# Binder design against a bacterial acetyltransferase: worked examples

The target is a hexapeptide repeat-containing protein acetyltransferase from Bacteria; the sequence shown may be one domain of it.

Target sequence: MGSFSYLGNAHIAHTSIGRFCSIAPYLFCGAGIHPTNFVSTSPVFYSILNQCGVSFSNKNHFEEHKETVIGHDVWIGNRVFIKDGIKIGHGAVLGAGTVVTKDVPDYAIVAGVPAKLIRFRFPEEAIEKLLKIQWWHWTEEKLRAAQPFFAQSDIDVFIKWAFDSAEIGKEVSL

The site combines greasy residues (Phe28, Val80, Phe81, Val99, Val113, Pro114) with basic ones (Arg79, Lys83, Lys102, Lys116). Structures and binding effects alike are computed by a structure prediction model, not measured.

The binder is a 73-residue minibinder.

Starting design: RSILEEQTDLFMEVVERVKGEVPNLLDTDEEELRDVGQAFFYMLLADNPDFLQKSDEEKKALFEQMIRMMVGQ

This is the structural model for those sequences.
């Protein structure tokens, strides 16, 4: 599981999880769920990670038979089920009680049983820029400097700052 | 046949019985419905540790309740 991710009580196997994820309790995903025993012997490792803003990055435990991938900056509501072999895109939102049977695009909001697309978090152009920025890979120092831009709701302001503050972003003016 | 496949088959029996009453079941193909059945089985097992020991009729009643509550919304 990537850095800065939060995970409640969950049943997870064969799954990689990116950074900055917020995962509510009772997530079920991975082919390794054992119907007779899994609930009563839930691994402590997958229990609540009680480190606000910090989580375990790590991947090798989830990648050995890995068939399910959860990207970065993903928000997962309470009691979500994810089918084996599913990719959850970066910045996606899975509503509470959702049963995910197909891949979820980057920055998509999905809900329901089975999951259906409700909308995207941002316009397509903004999503493309966010995927180039990949702020989830920034250093802790840059994340701290960026905090005022995370703490406001105008995505174009964040995107402009991100490009202005890095050489890779200087050519884009909106 | 695996335990998972047996329980999913019971779920599909319920789907066939109630599909005329729950319109969203008509909009979902069989493969995706089987995925929903798998999800419901794990959710029911989490809430009912003795689920596998219930009769087929009791299991189907629980599946029907979940369909009407979660799919029919």
């Amino acid at each position: 599981m990537g850095s800065f991710s939060y995970l409640g009580n969950a049943h997870i196997a064969h799954t990689s999880i990116g950074r900055f994820c917020s995962i509510a309790p009772y997530l079920f995903c991975g082919a390794g769920i054992h119907p007779t025993n899994f609930v009563s012997t839930s691994p402590v490792f997958y229990s609540i990670l009680n480190q606000c803003g910090v989580s375990f990055s790590n991947k090798n435990h989830f990648e050995e038979h890995k068939e399910t991938v959860i990207g970065h900056d993903v928000w997962i509501g309470n009691r979500v089920f994810i089918k084996d072999g599913i990719k959850i895109g970066h910045g996606a939102v899975l509503g509470a009680g959702t049963v995910v049977t197909k891949d979820v695009p980057d920055y998509a909001i999905v809900a329901g049983v089975p999951a259906k697309l409700i909308r995207f978090r941002f316009p397509e152009e903004a999503i493309e820029k966010l995927l180039k920025i990949q702020w989830w890979h920034w250093t802790e120092e840059k994340l701290r400097a960026a905090q005022p831009f995370f703490a406001q709701s105008d995505i174009d302001v964040f995107i402009k700052w991100a490009f202005d503050s890095a050489e890779i972003g200087k050519e884009v003016s909106l | 046949r695996s335990i998972l496949e047996e329980q999913t088959d019971l779920f599909m029996e319920v789907v066939e019985r109630v599909k005329g009453e729950v319109p969203n079941l008509l909009d979902t193909d069989e493969e995706e419905l089987r995925d929903v059945g798998q999800a419901f089985f794990y959710m029911l097992l989490a809430d009912n540790p003795d689920f596998l020991q219930k009769s087929d009729e009791e299991k189907k009643a629980l599946f029907e309740q979940m369909i009407r509550m979660m799919v029919g919304q």

Its second helix supplies most of the interface. Ala39 lies against target Phe81 and Val99, Val36 against Val113 and Pro114, while Asp35 and Asp47 form salt bridges with Lys83 and Arg79. Each design below is compared with the baseline, the best design so far.

## 1. Y42W + M43F

Both positions are on binder helix 2. Tyr42 hydrogen-bonds through its side chain to the backbone of target Ile33 and packs on Ile33 and Phe81. Met43 only grazes Arg79, Phe81 and Val99. Tighter or looser predicted binding after Y42W + M43F?

**Result.** Tighter, and both replacements join the baseline. Trp42 gives up the hydrogen bond but packs on target Phe28, Ala31 and Phe81; Phe43 packs on Phe28, Arg79, Val80, Phe81 and Val99. Larger aromatic surfaces probably suit this greasy patch, though the two effects are not separated.

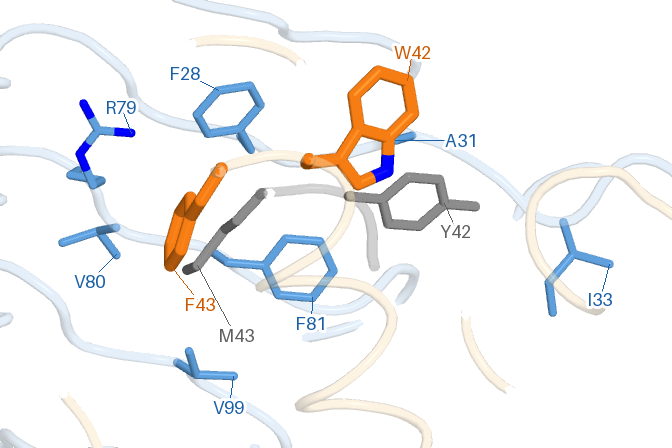
Close-up of Y42W + M43F, with the old side chains gray, the new ones orange and target residues including Phe28, Phe81 and Val99 blue. Dashes in these pictures mark polar contacts in a single prediction; some don't hold up in repeat predictions, and the text doesn't count them.

## 2. A39E + F43Y

Ala39 packs on target Phe81 and Val99, and Phe43 covers the patch described above. Does A39E + F43Y compromise predicted binding relative to the baseline?

**Result.** Yes, severely; the baseline stands. The model finds no reliable placement for this variant, so its contacts cannot be read. One plausible cause is the charge that Glu39 brings to a greasy spot, but Tyr43 could also contribute.

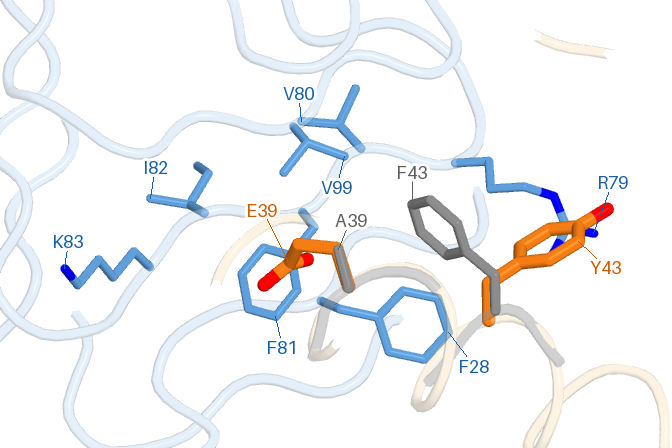
Close-up of A39E + F43Y, the variant laid onto the earlier design's pose, with target Phe28, Phe81, Lys83 and Val99 among the residues drawn.

## 3. A39E + F43R + V71Y

A39E returns, now with arginine at position 43 and tyrosine in place of Val71, a loop residue packed on target Val113. Does the trio favour predicted binding or disfavour it?

**Result.** Disfavours it, by a wide margin, so nothing is carried forward. Again no dependable pose emerges. Charged side chains at 39 and 43 probably sit poorly among phenylalanine and valine, but no single replacement can be blamed.

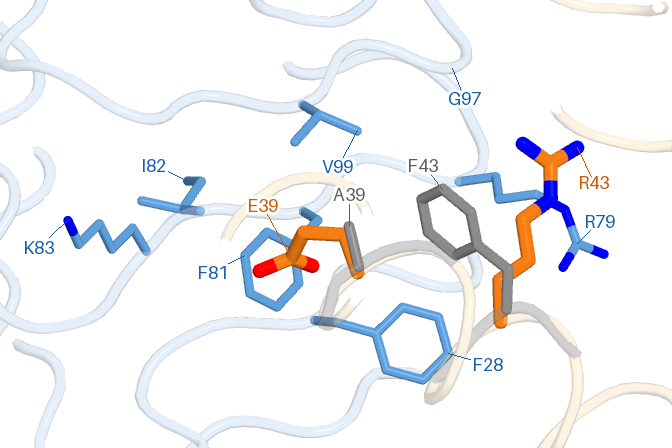
Close-up of A39E + F43R, the variant laid onto the earlier design's pose, with target Phe28, Arg79, Phe81 and Val99 among the residues drawn.

## 4. V22F + N24D + L45R

Val22 and Asn24 are loop residues and Leu45 is on helix 2; none has a steady target contact in the baseline. Is V22F + N24D + L45R harmful or helpful to predicted binding?

**Result.** Helpful, apparently, and all three are carried forward. Asp24 now comes near target Val113, Pro114 and Lys116, Arg45 lightly touches Pro35, and the binder's unchanged Glu32 gains a salt bridge with Lys102. Met70 loses its packing on Val113. Added acidity near target lysines may help, but the share of each replacement is unknown.

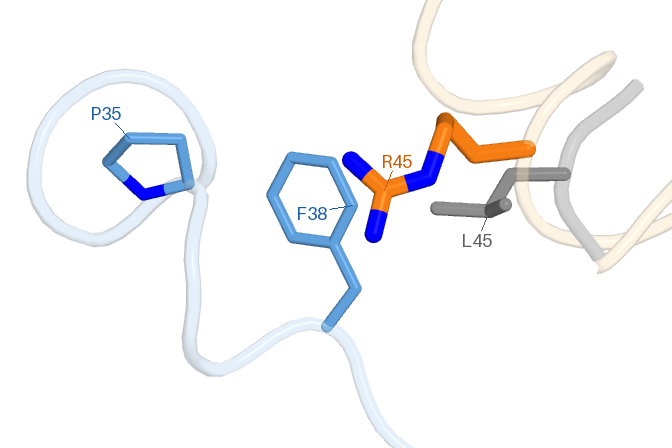
Close-up of L45R, with target Pro35 and Phe38 drawn.

## 5. W42Y + D47Y + M70L

Trp42 packs on target Phe28, Ala31 and Pro35. Asp47 holds a salt bridge with Arg79, and Met70, on helix 3, packs on Gly97. Tighter or looser predicted binding after these replacements?

**Result.** Much looser; the baseline is kept. Tyr42 hydrogen-bonds to the backbone of target Ala31 and packs on Ala31 and Gly32, but loses Phe28 and Pro35. Tyr47 packs on Tyr26 and Arg79 without the salt bridge, and Leu70 just reaches Val113. Lost greasy contact and lost charge pairing may both matter.

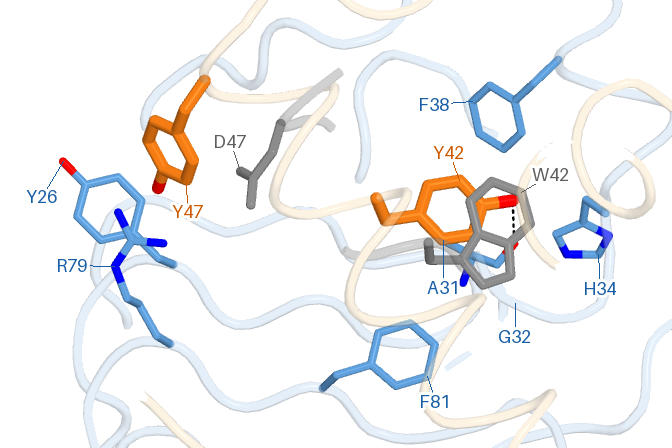
Close-up of W42Y + D47Y, with target Tyr26, Ala31, Gly32 and Arg79 among the residues drawn.

## 6. L26K + Q38E + M69E

Gln38, on helix 2, packs on target Phe81. Leu26, in a loop, and Met69, on helix 3, have no steady target contact. Does L26K + Q38E + M69E compromise predicted binding relative to the baseline?

**Result.** No, it's an improvement, and all three join the baseline. Glu38 still packs on Phe81, while Lys26 and Glu69 remain off the target. Elsewhere on the binder, Asp24 gains a salt bridge with target Lys116 and Glu31 one with Lys83, though Glu32 loses its own with Lys102. More negative charge facing a basic site is a likely benefit, not traceable to one replacement.

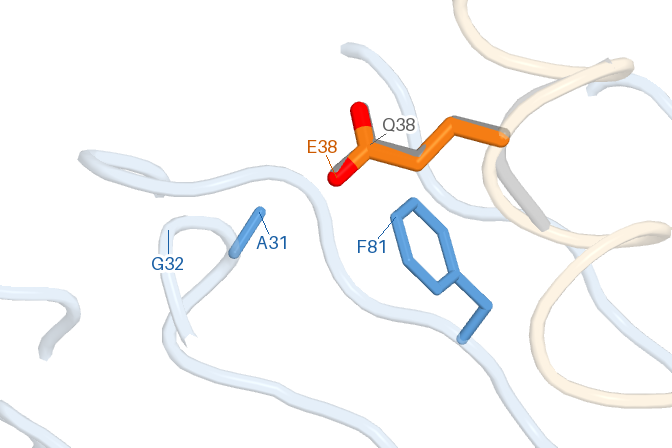
Close-up of Q38E, with target Ala31, Gly32 and Phe81 drawn.

## 7. V36L + W42Q + V71K

Val36 packs on target Val113 and Pro114, Trp42 on His11 and Phe28, and Val71 on Val113. Does V36L + W42Q + V71K favour predicted binding or disfavour it?

**Result.** Strongly disfavours it; the baseline stays. Leu36 keeps its contacts and adds Val99. Gln42 packs on Phe28, Phe38 and Phe81 and hydrogen-bonds to the backbone of Gly32; Lys71 does the same to Val113. The Asp24 salt bridge with Lys116 disappears. Replacing aromatic Trp42 with a polar side chain is one plausible cost, despite the new contacts.

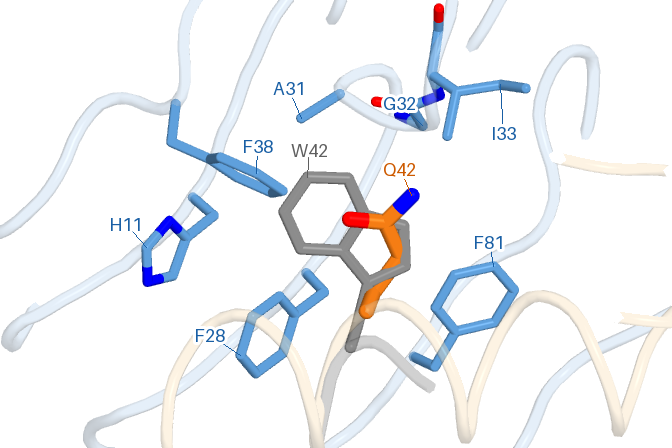
Close-up of W42Q, with target His11, Phe28, Gly32 and Phe81 among the residues drawn.

## 8. E38D + F43R

Glu38 packs on target Phe81, and Phe43 on Phe28, Arg79, Val80, Phe81 and Val99. Is E38D + F43R harmful or helpful to predicted binding?

**Result.** Harmful, apparently, and greatly so; neither is kept. Asp38 has no steady contact. Arg43 keeps only Arg79, packing on it and hydrogen-bonding to its backbone. The Glu31 salt bridge with Lys83 is also lost. Arginine probably suits neither the greasy patch nor a neighbour of like charge.

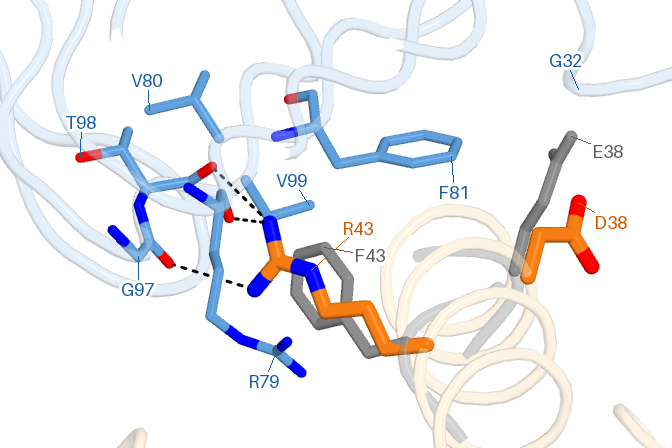
Close-up of E38D + F43R, with target Arg79, Val80, Phe81 and Val99 among the residues drawn.

## 9. L25M + E38R

Leu25, in a loop, brushes target Val113 and Pro114; Glu38 packs on Phe81. Tighter or looser predicted binding after L25M + E38R?

**Result.** Looser, though not drastically; the baseline holds. Met25 loses its contact and Arg38 just grazes Phe81. Met70 gains packing on Val113, but Glu31 loses its salt bridge with Lys83. Reversing the charge at 38 beside a basic site is a likely drawback.

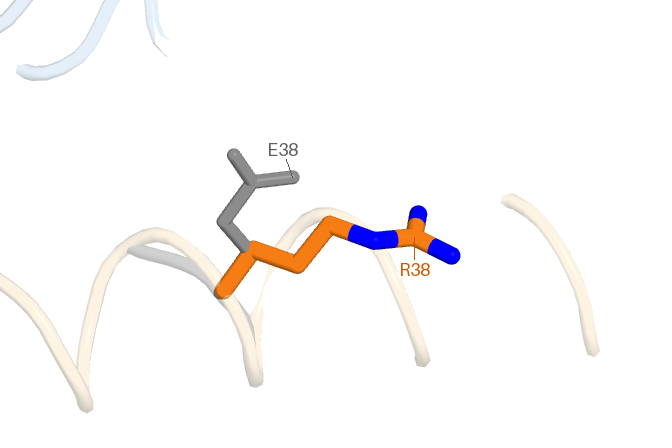
Close-up of E38R, the old binder laid onto the new pose, with no target residue close enough to be drawn.

## 10. E38G + A39E

Glu38 packs on target Phe81, and its neighbour Ala39 on Phe81 and Val99. Does E38G + A39E compromise predicted binding relative to the baseline?

**Result.** Yes, badly, so neither is adopted. Gly38 touches nothing steadily, while Glu39 packs on Phe81, Lys83 and Val99. The binder shifts: Glu32 regains its salt bridge with Lys102, but those from Asp24 to Lys116 and Glu31 to Lys83 vanish. Fewer charge pairs may contribute; the contacts do not settle which replacement is responsible.

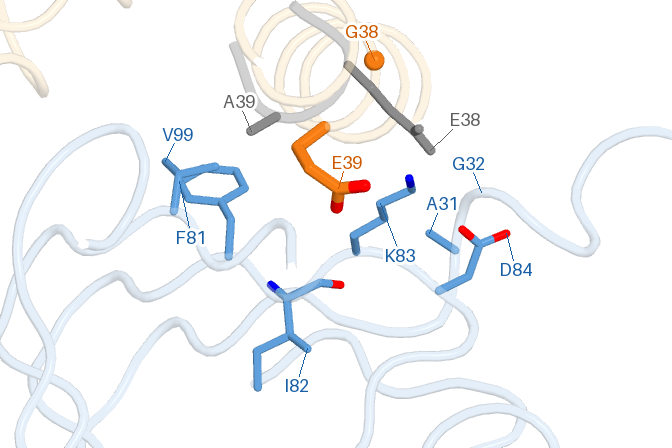
Close-up of E38G + A39E, with target Phe81, Lys83 and Val99 among the residues drawn.

## 11. E32R + E38D + R45D

Glu32 hydrogen-bonds to target Thr101 and packs on Thr101 and Pro114. Glu38 packs on Phe81, and Arg45 skims Phe38. Does this trio favour predicted binding or disfavour it?

**Result.** Disfavours it heavily; the baseline is unchanged. Arg32 keeps a hydrogen bond to Thr101 but now lies against Lys102, like charge beside like. Asp38 and Asp45 make no steady contact. Repulsion at 32 is a plausible contributor.

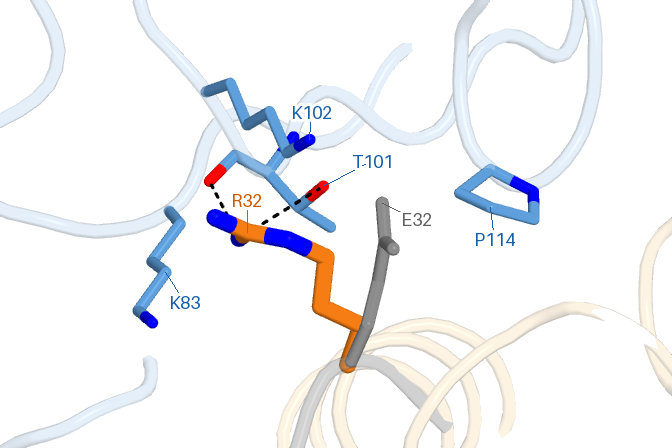
Close-up of E32R, with target Lys83, Thr101, Lys102 and Pro114 drawn.

## 12. E38D + F41R + D47F

Glu38 packs on target Phe81, Asp47 pairs with Arg79, and Phe41 has no steady contact. Is E38D + F41R + D47F harmful or helpful to predicted binding?

**Result.** Harmful, apparently, though less than the heaviest losses; none is kept. Asp38 scarcely meets Phe81, and Arg41 stays off the target. Phe47 packs on Tyr26 and Arg79 but cannot form a salt bridge, and the one between Glu31 and Lys83 goes too. Lost charge pairing is the likeliest reason.

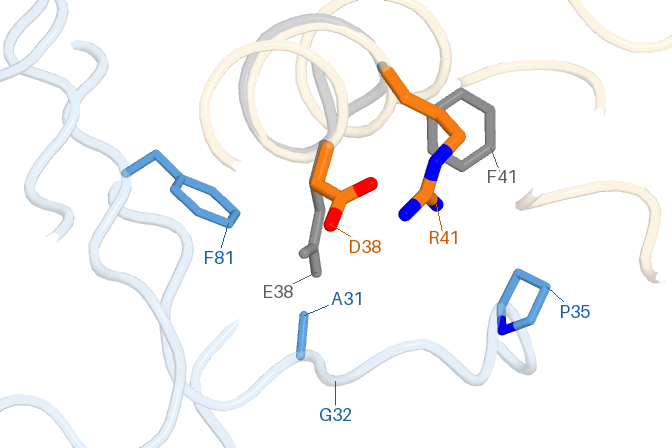
Close-up of E38D + F41R, with target Ala31, Gly32, Pro35 and Phe81 drawn.

## 13. V36T + E38M

Val36 packs on target Val113 and Pro114, and Glu38 on Phe81. Tighter or looser predicted binding after V36T + E38M?

**Result.** Far looser; the baseline remains. Thr36 makes only slight contact with Val99, Val113 and Pro114. Met38 still packs on Phe81, and Met70 gains Val113. A more polar side chain at 36 and a lost negative charge at 38 are both possible causes.

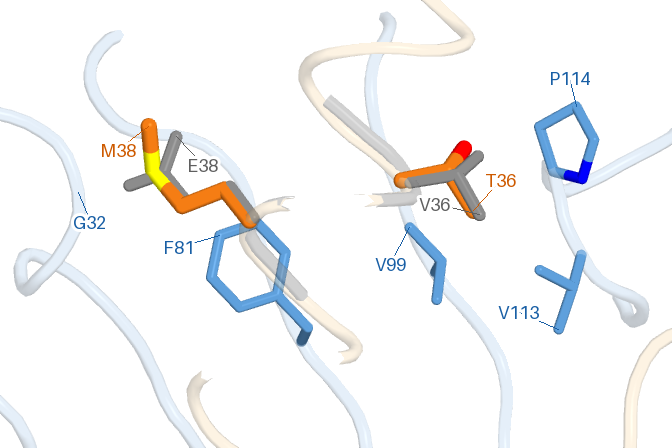
Close-up of V36T + E38M, the old binder laid onto the new pose, with target Phe81, Val99, Val113 and Pro114 among the residues drawn.

## 14. E31Q + E32I + A39L

Glu31 pairs with target Lys83, Glu32 hydrogen-bonds to Thr101, and Ala39 packs on Phe81 and Val99. Does E31Q + E32I + A39L compromise predicted binding relative to the baseline?

**Result.** Yes, profoundly, and nothing is carried forward. The model cannot place this variant with confidence, so there are no new contacts to interpret. Removing two acids from a lysine-rich edge probably hurts, but A39L may share the blame.

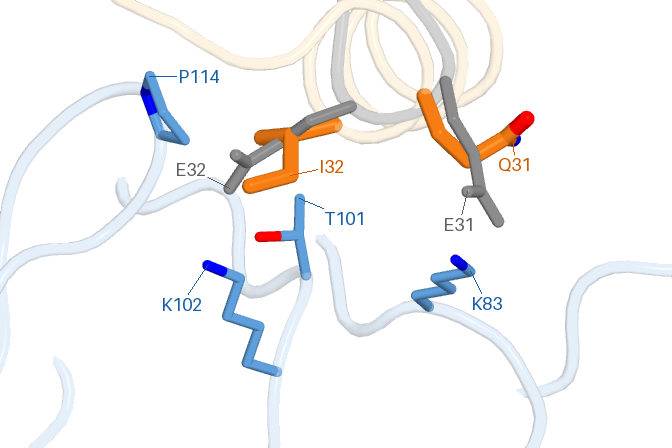
Close-up of E31Q + E32I, the variant laid onto the earlier design's pose, with target Lys83, Thr101, Lys102 and Pro114 drawn.

## 15. I3A + A39L + F41M

Ile3, on helix 1, brushes target Pro35; Ala39 packs on Phe81 and Val99; Phe41 has no steady contact. Does I3A + A39L + F41M favour predicted binding or disfavour it?

**Result.** Disfavours it, by a large margin; the baseline stands. Leu39 packs on Phe81, Ile82 and Lys83, while Ala3 and Met41 touch nothing steadily. The binder shifts, trading the Asp24 and Glu31 salt bridges for one between Glu32 and Lys102. Leucine's extra bulk may force that shift.

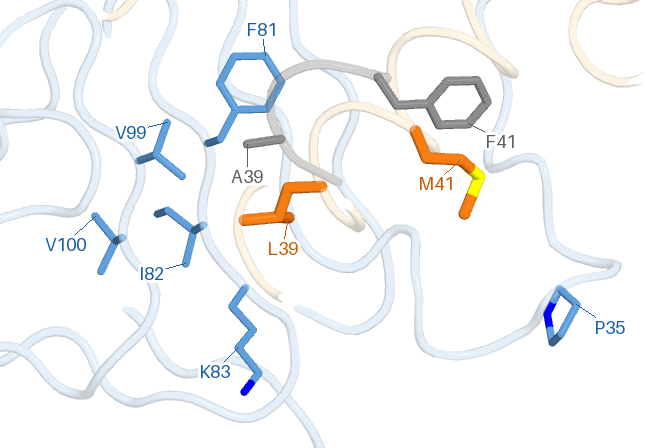
Close-up of A39L + F41M, with target Phe81, Ile82, Lys83 and Val99 among the residues drawn.

## What this target wants from a binder

The best design overall is the one reached with L26K + Q38E + M69E, which also carries the replacements from designs 1 and 4. It is predicted to bind far better than the start.

Final design: RSILEEQTDLFMEVVERVKGEFPDLKDTDEEELRDVGEAFFWFLRADNPDFLQKSDEEKKALFEQMIREMVGQ

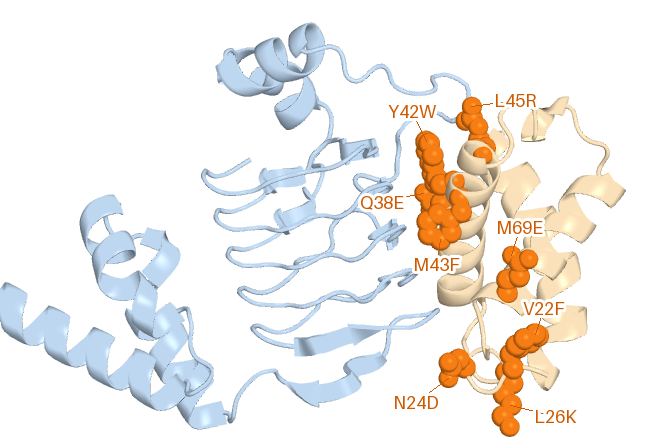
The whole final complex, target pale blue and binder pale orange, with the side chains that differ from the start as orange spheres.

The predictions favor a binder whose second helix carries the interface. Positions 42 and 43 want large aromatics, Trp and Phe, against the target's Phe28 and Phe81 region; Tyr or Gln at 42, and Tyr or Arg at 43, appear only in losing designs. Position 39 seems to need small Ala, since Glu and Leu both accompany heavy losses. Val suits 36, where Thr and even well-packed Leu fare badly in company.

Around this core, acids suit the target's basic residues: Asp24 for Lys116, Glu31 and Asp35 for Lys83, Asp47 for Arg79. Glu32 serves Thr101, and Glu38 is the best choice seen beside Phe81. Avoid positive charge at 32, 38 or 43, and avoid trading the acids at 31 or 47 for uncharged side chains. Because these replacements were always tested in combination, each lesson is a likely preference, not an isolated effect.